The target was a bacterial HicB-like antitoxin domain-containing protein, from a toxin-antitoxin system.

Target sequence: MKTFGRIYRAIVEPDDPKGFVAILPAIPGLVAHGDSEETAVGLLRELLRNRLVQLEGAGQSLPEDNIQIVWDEEDEEAGAKLITVEV

Starting nanobody, numbered sequentially along the chain: QVQLVESGGGLVQAGGSLRLSCTASGRTFNIIAMAWFRQAPGKEREFLATVRLSLNITYYMDSVKGRFTISRDKGKNTVYLQMDSLKPEDTAVYYCTALDKDLGEGLYWGQGTQVTVSS

The predicted pose of the binder on its target:
């Protein structure tokens, strides 16, 4: 399995009516959902890996996680979590 | 499908402010976030800011945090980008985008609105 030695932040939150959605601020347009946080994050990680493979194969720079996130207590009370994903 | 309509672009003096707006319409049930990008002449499209539609989470590219503020109307699919302390380097076409949780990978894009900042 190819590794890039990179860490990206992801946001995981409950989905309506059920399940979870995971997104990656550094790569807009990547989104995964699943029945559990673990499943949603796992799928997001695979999408991220695939995107990095594509960028590297095209000779393009890999994105940096240079995003400033604004987060409040209502977001945490709603079940949103900020996590890291290693690839 | 989803339609995105931007407005509020125009010509402004350096140091001035503009407020962009964007409304998503159509099949918007699965839209979970809206964001702004820009593209200056001869440059690639650049992410600026995102707001989550069900939460108050916002995030910004480092280069614009503190000058640009993204916000939304609760209960609507309308977002705003308040741009303050504008510089000539901010001259670009500004695009509204929407993230559909069922699209898998990719974004819906508006047609863009021109912002020109004169020195």

The structures and binding outcomes described here were all predicted by computation, and none was measured.

## Mutant 1: position 55

Changing L to I at position 55, in the binder's CDR2, left predicted affinity about the same. Both side chains rested against target E13, and isoleucine also reached target A78. Elsewhere, binder N56 gained a hydrogen bond to target D72, without evident benefit. The starting design remained the template, the best design so far and the base for the next mutation.

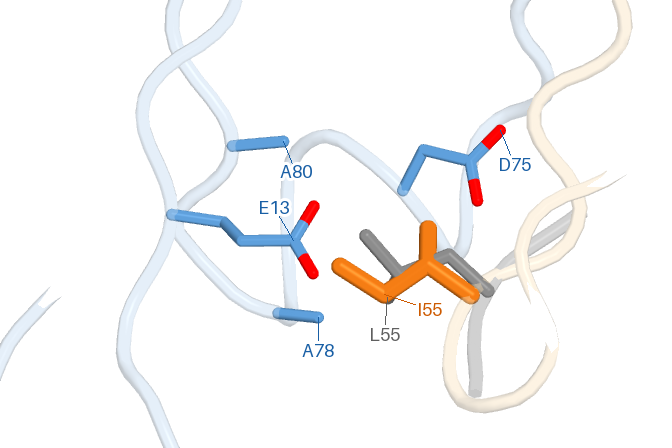
L to I at position 55, with the old side chain in gray, the new one in orange, and target E13, D75, A78 and A80 in blue. Each close-up shows one of several predicted models, with close polar atoms joined by dashes; the description keeps to bonds found in a majority of the models.

## Mutant 2: position 104

In CDR3, G to P at position 104 made little difference to predicted binding. Glycine had only grazed the target, whereas proline settled against target L47. However, binder G106 lost its backbone hydrogen bond with target G29, so the effects may have cancelled. The template was unchanged.

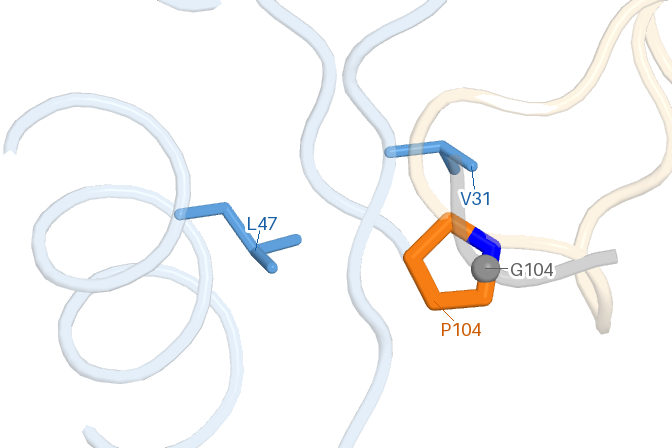
G to P at position 104, beside target V31 and L47.

## Mutant 3: position 32

The CDR1 mutation I to V at position 32 was predicted to boost binding. Isoleucine had lightly brushed target V21, I23 and V31, and the shorter valine brushed only V31. These contacts did not explain the gain. The mutant became the template.

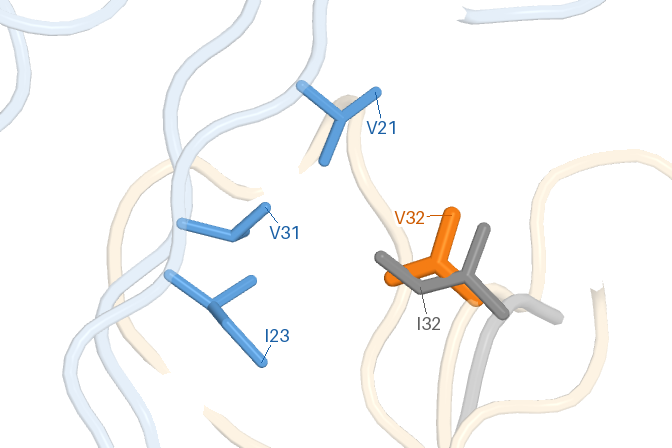
I to V at position 32, with target V21, I23 and V31.

## Mutant 4: position 55

Predicted affinity was higher with L to G at position 55. Leucine had lain against target E13 and D75, while glycine made only faint contact with D75. Its binder neighbour N56 gained hydrogen bonds to target D72 and E74.

A greasy side chain, whether leucine or isoleucine, probably offered little in this acidic patch, and flexible glycine may have let CDR2 settle more favorably. G55 joined V32 in the template.

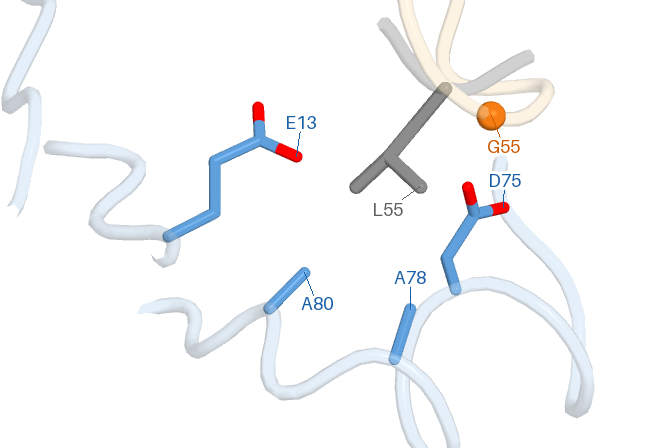
L to G at position 55, near target E13, D75, A78 and A80.

## Mutant 5: position 59

Y to F at position 59, in CDR2, was predicted to be roughly neutral and was not kept. Phenylalanine covered the same hydrophobic patch as tyrosine, formed by target I11, I23, P25, I67 and I69. Because the two side chains differ only by a hydroxyl group, that group appeared to contribute little.

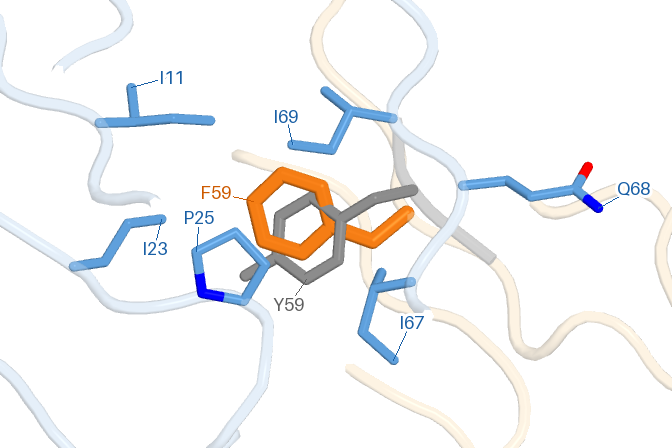
Y to F at position 59, among target I11, I23, P25, I67 and I69.

## Mutant 6: position 54

S to F at position 54 was predicted to weaken binding. In the template, this CDR2 serine formed a hydrogen bond with target E13. Phenylalanine could not replace that bond and scarcely reached E13, so the mutation probably traded a useful polar contact for a ring with little to rest on. Serine stayed.

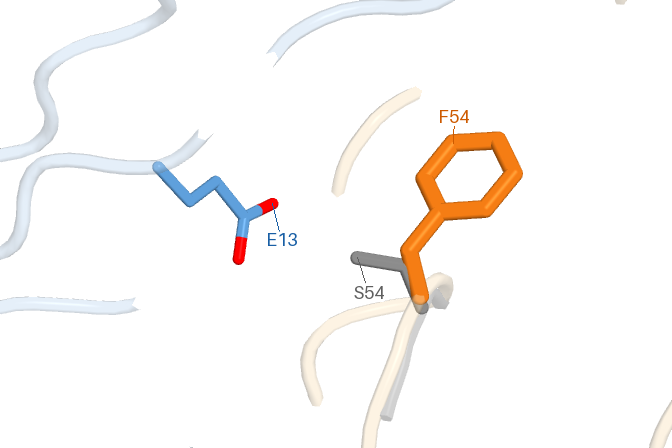
S to F at position 54, with target E13.

## Mutant 7: position 57

A predicted loss followed I to V at position 57, also in CDR2. Isoleucine had fitted against target I11, W71 and D75. Valine kept W71 and D75, adding a backbone hydrogen bond to the latter, but no longer reached I11. Binder N56 also lost its hydrogen bond to target D72. The extra reach of isoleucine seemed to matter, and the template retained it.

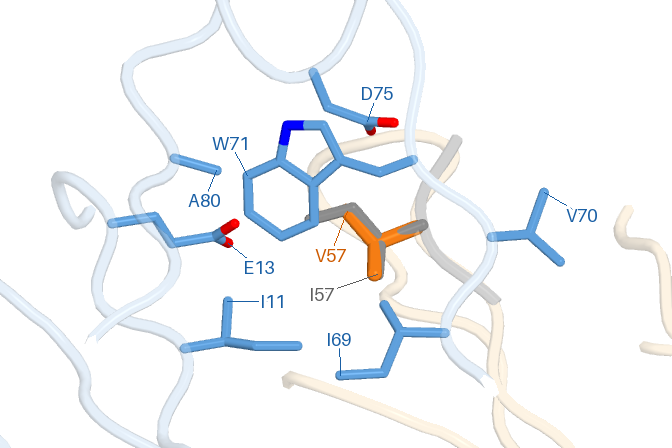
I to V at position 57, with target residues including I11, W71 and D75.

## Mutant 8: position 106

Predicted binding held about steady with G to D at position 106, in CDR3. Glycine's backbone hydrogen bond with target G29 gave way to a glancing contact, which suggested that this bond was dispensable. The mutation was not carried forward.

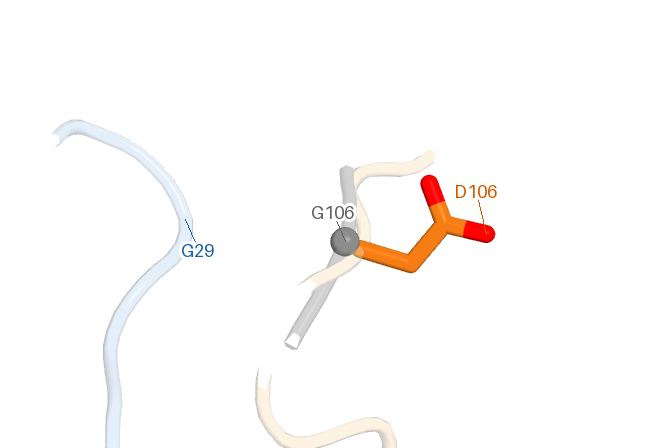
G to D at position 106, next to target G29.

## Mutant 9: position 59

Y to V at position 59 was predicted to diminish binding sharply. Valine still met target P25, I67 and I69 but fell short of I11 and I23. Farther away, binder D102 lost its hydrogen bond to target H33. Since phenylalanine had been tolerated, the patch seemed to need the breadth of an aromatic ring as well as hydrophobicity. The template kept tyrosine.

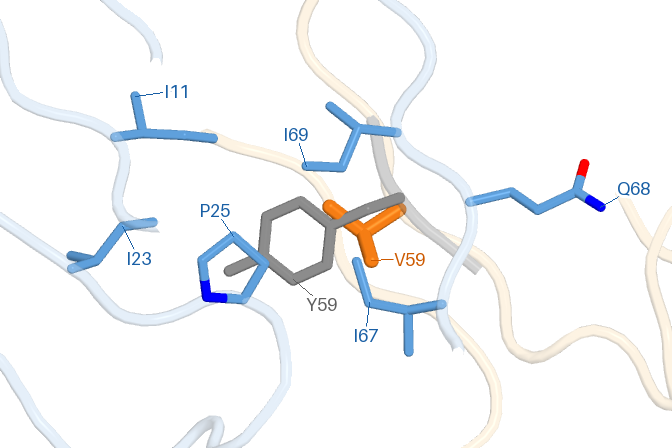
Y to V at position 59, with target I11, I23, P25, I67 and I69.

## Mutant 10: position 56

With N to G at position 56, predicted affinity was lower. The backbone hydrogen bond to target D75 survived, but asparagine's bonds to target D72 and E74 disappeared. Glycine had helped one position earlier in CDR2, yet here it removed an amide that apparently suited the acidic surface. Asparagine was retained.

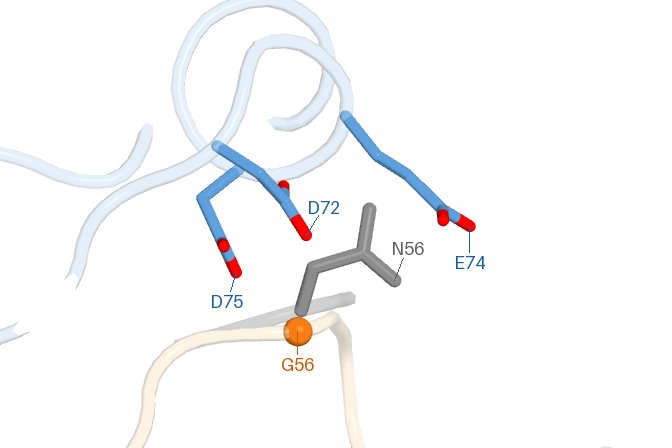
N to G at position 56, alongside target D72, E74 and D75.

## Mutant 11: position 106

G to Q at position 106 brought no clear predicted gain or loss. Like aspartate, glutamine gave up the backbone hydrogen bond with target G29 and only skimmed that residue. Binder Y59 also lost contact with target I23. Neither replacement at position 106 found a new partner, and the template stood.

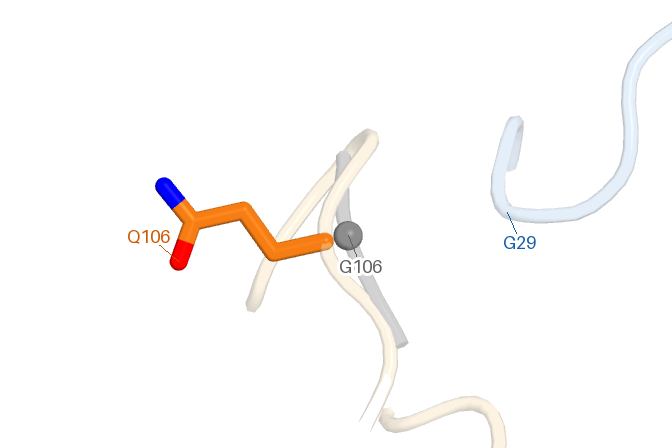
G to Q at position 106, beside target G29.

## Mutant 12: position 52

Predicted affinity was essentially unchanged by R to V at position 52, in CDR2. Arginine had formed a salt bridge with target E13 and leaned on target I23, while valine hardly reached either. Salt bridges can be worth less than they look, because charged groups must shed water to form them, and that may have applied here. The template kept arginine.

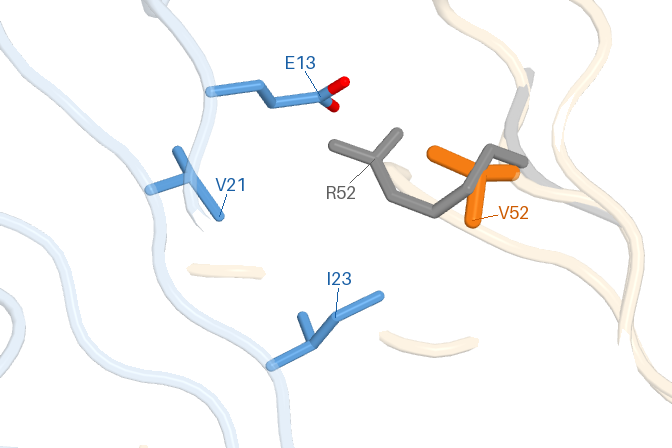
R to V at position 52, with target E13, V21 and I23.

## Mutant 13: position 100

The CDR3 mutation D to S at position 100 had little effect on predicted binding. Both residues sat at the fringe of the interface, in marginal contact with target V31. The hydrogen bond between binder D102 and target H33 was lost at no apparent cost. This mutant was set aside.

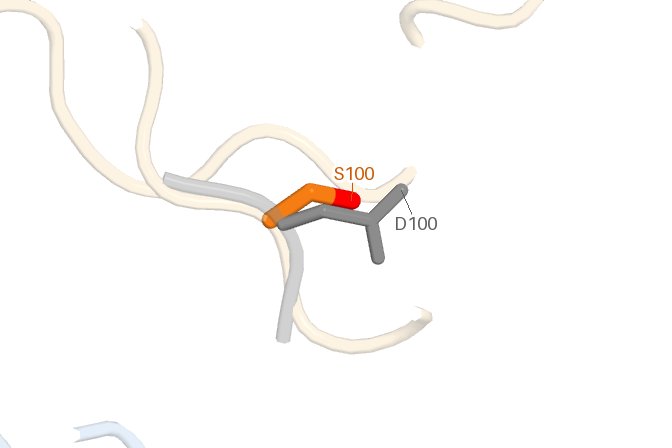
D to S at position 100, with no target residue close enough to be drawn.

## Mutant 14: position 59

Y to R at position 59 produced a large predicted loss and was discarded. Arginine stayed against target P25 and I67 but left I11, I23 and I69. Hydrogen bonds from binder D62 to target Q68 and from binder D102 to target H33 also vanished. A new salt bridge between binder R52 and target D75 did not compensate. A charged, flexible side chain was probably a poor cover for the hydrophobic patch, despite its length.

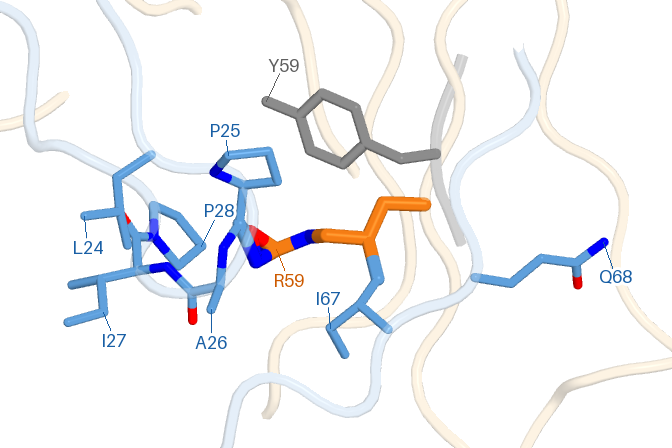
Y to R at position 59, with target residues including P25, P28, I67 and Q68.

## Mutant 15: position 105

E to D at position 105, in CDR3, was predicted to strengthen binding. Both acids lay against target L30 and formed a salt bridge with target R51, so the contacts alone did not account for the difference. The shorter aspartate may have given up less freedom of movement in making the same pairing. D105 entered the template alongside V32 and G55.

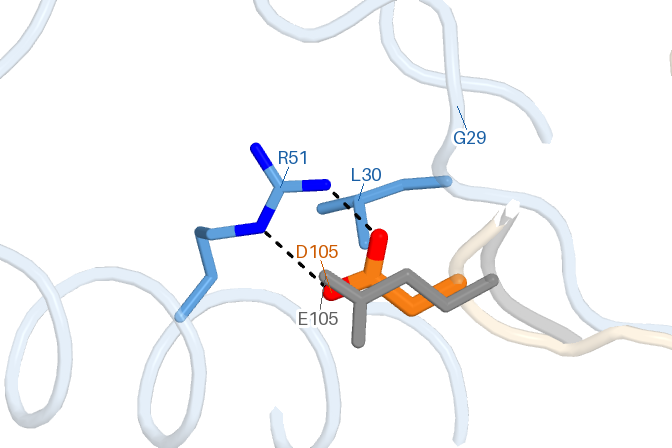
E to D at position 105, near target G29, L30 and R51.

## Mutant 16: position 105

D to Y at position 105 lowered predicted affinity. Tyrosine spread across target I27, G29, L30 and R51, but replaced the salt bridge to R51 with a hydrogen bond. A compact negative charge seemed to suit this site better than broader packing did. Aspartate remained in the template.

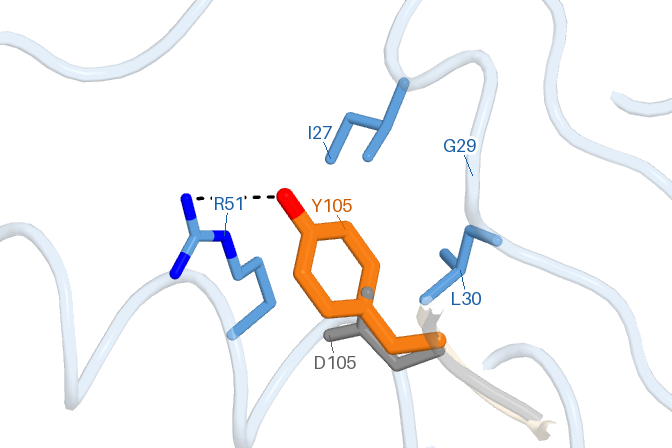
D to Y at position 105, with target I27, G29, L30 and R51.

## Mutant 17: position 99

Changing L to G at position 99 was predicted to diminish binding. This CDR3 leucine had nestled against target G29 and V31, whereas glycine kept only a slight contact with V31. Other contacts shifted, with binder V32 now resting on target V31 and binder D102 losing its bond to target H33. The missing hydrophobic side chain was the likely cause, and leucine was kept.

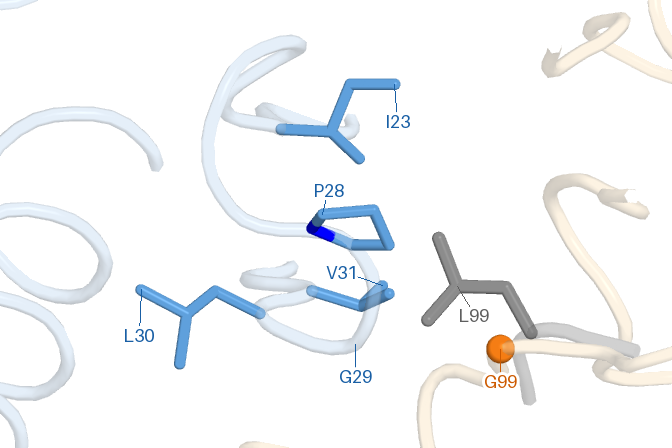
L to G at position 99, among target I23, P28, G29, L30 and V31.

## Mutant 18: position 59

Predicted affinity was far lower with Y to K at position 59. Lysine left tyrosine's hydrophobic patch altogether, instead contacting target V70 and forming a backbone hydrogen bond with it. Binder I57 lost its hold on target I11 and W71, and binder N56 lost its bond to target E74. As with arginine, replacing the ring with a charge appeared to disturb the wider interface. The template stayed as it was.

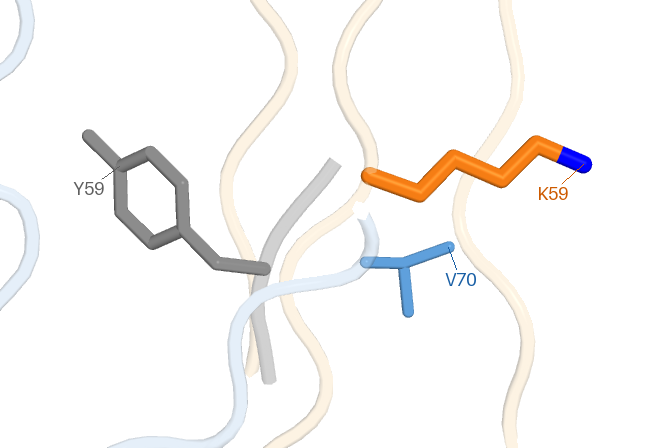
Y to K at position 59, with target V70 drawn and the old binder laid onto the new pose.

## The final design and what the target favors

The best design overall was mutant 15, which combined I to V at position 32, L to G at position 55 and E to D at position 105. Its predicted binding was far stronger than that of the starting nanobody, and its interface was modelled with confidence.

Final sequence: QVQLVESGGGLVQAGGSLRLSCTASGRTFNIVAMAWFRQAPGKEREFLATVRLSGNITYYMDSVKGRFTISRDKGKNTVYLQMDSLKPEDTAVYYCTALDKDLGDGLYWGQGTQVTVSS

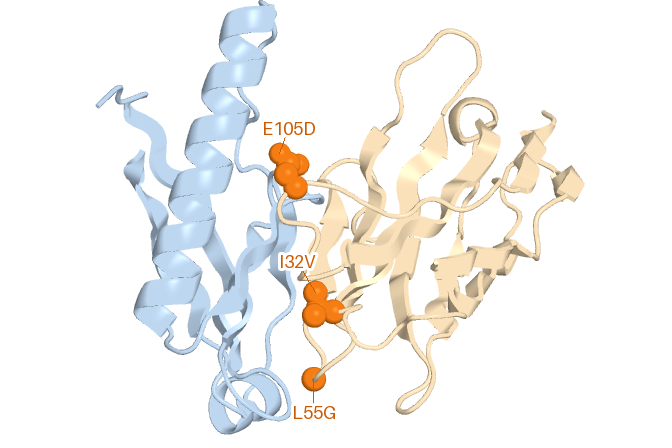
The whole final complex, with the target in pale blue, the binder in pale orange and the side chains that differ from the start as orange spheres.

The predictions favored a hydrophobic core built on an aromatic ring at binder position 59, either tyrosine or phenylalanine, supported by isoleucine at 57 and leucine at 99. Binder F37 and F47 rested on target P28, and the backbones of binder T58 and Y60 paired with target V70 and Q68, although no mutation tested those positions.

Around that core, the predictions favored compact polar side chains facing the target's charges: binder S54 near target E13, binder N56 at target D72 and E74, and binder D105 opposite target R51. Glycine was preferred at binder position 55 and valine at 32, while positions 52, 100, 104 and 106 tolerated the replacements tried.

Above all, the predictions argued against a small or positively charged residue at binder position 59. They also disfavored trimming the side chains at 56, 57 or 99, and putting bulky aromatics in place of the polar residues at 54 or 105.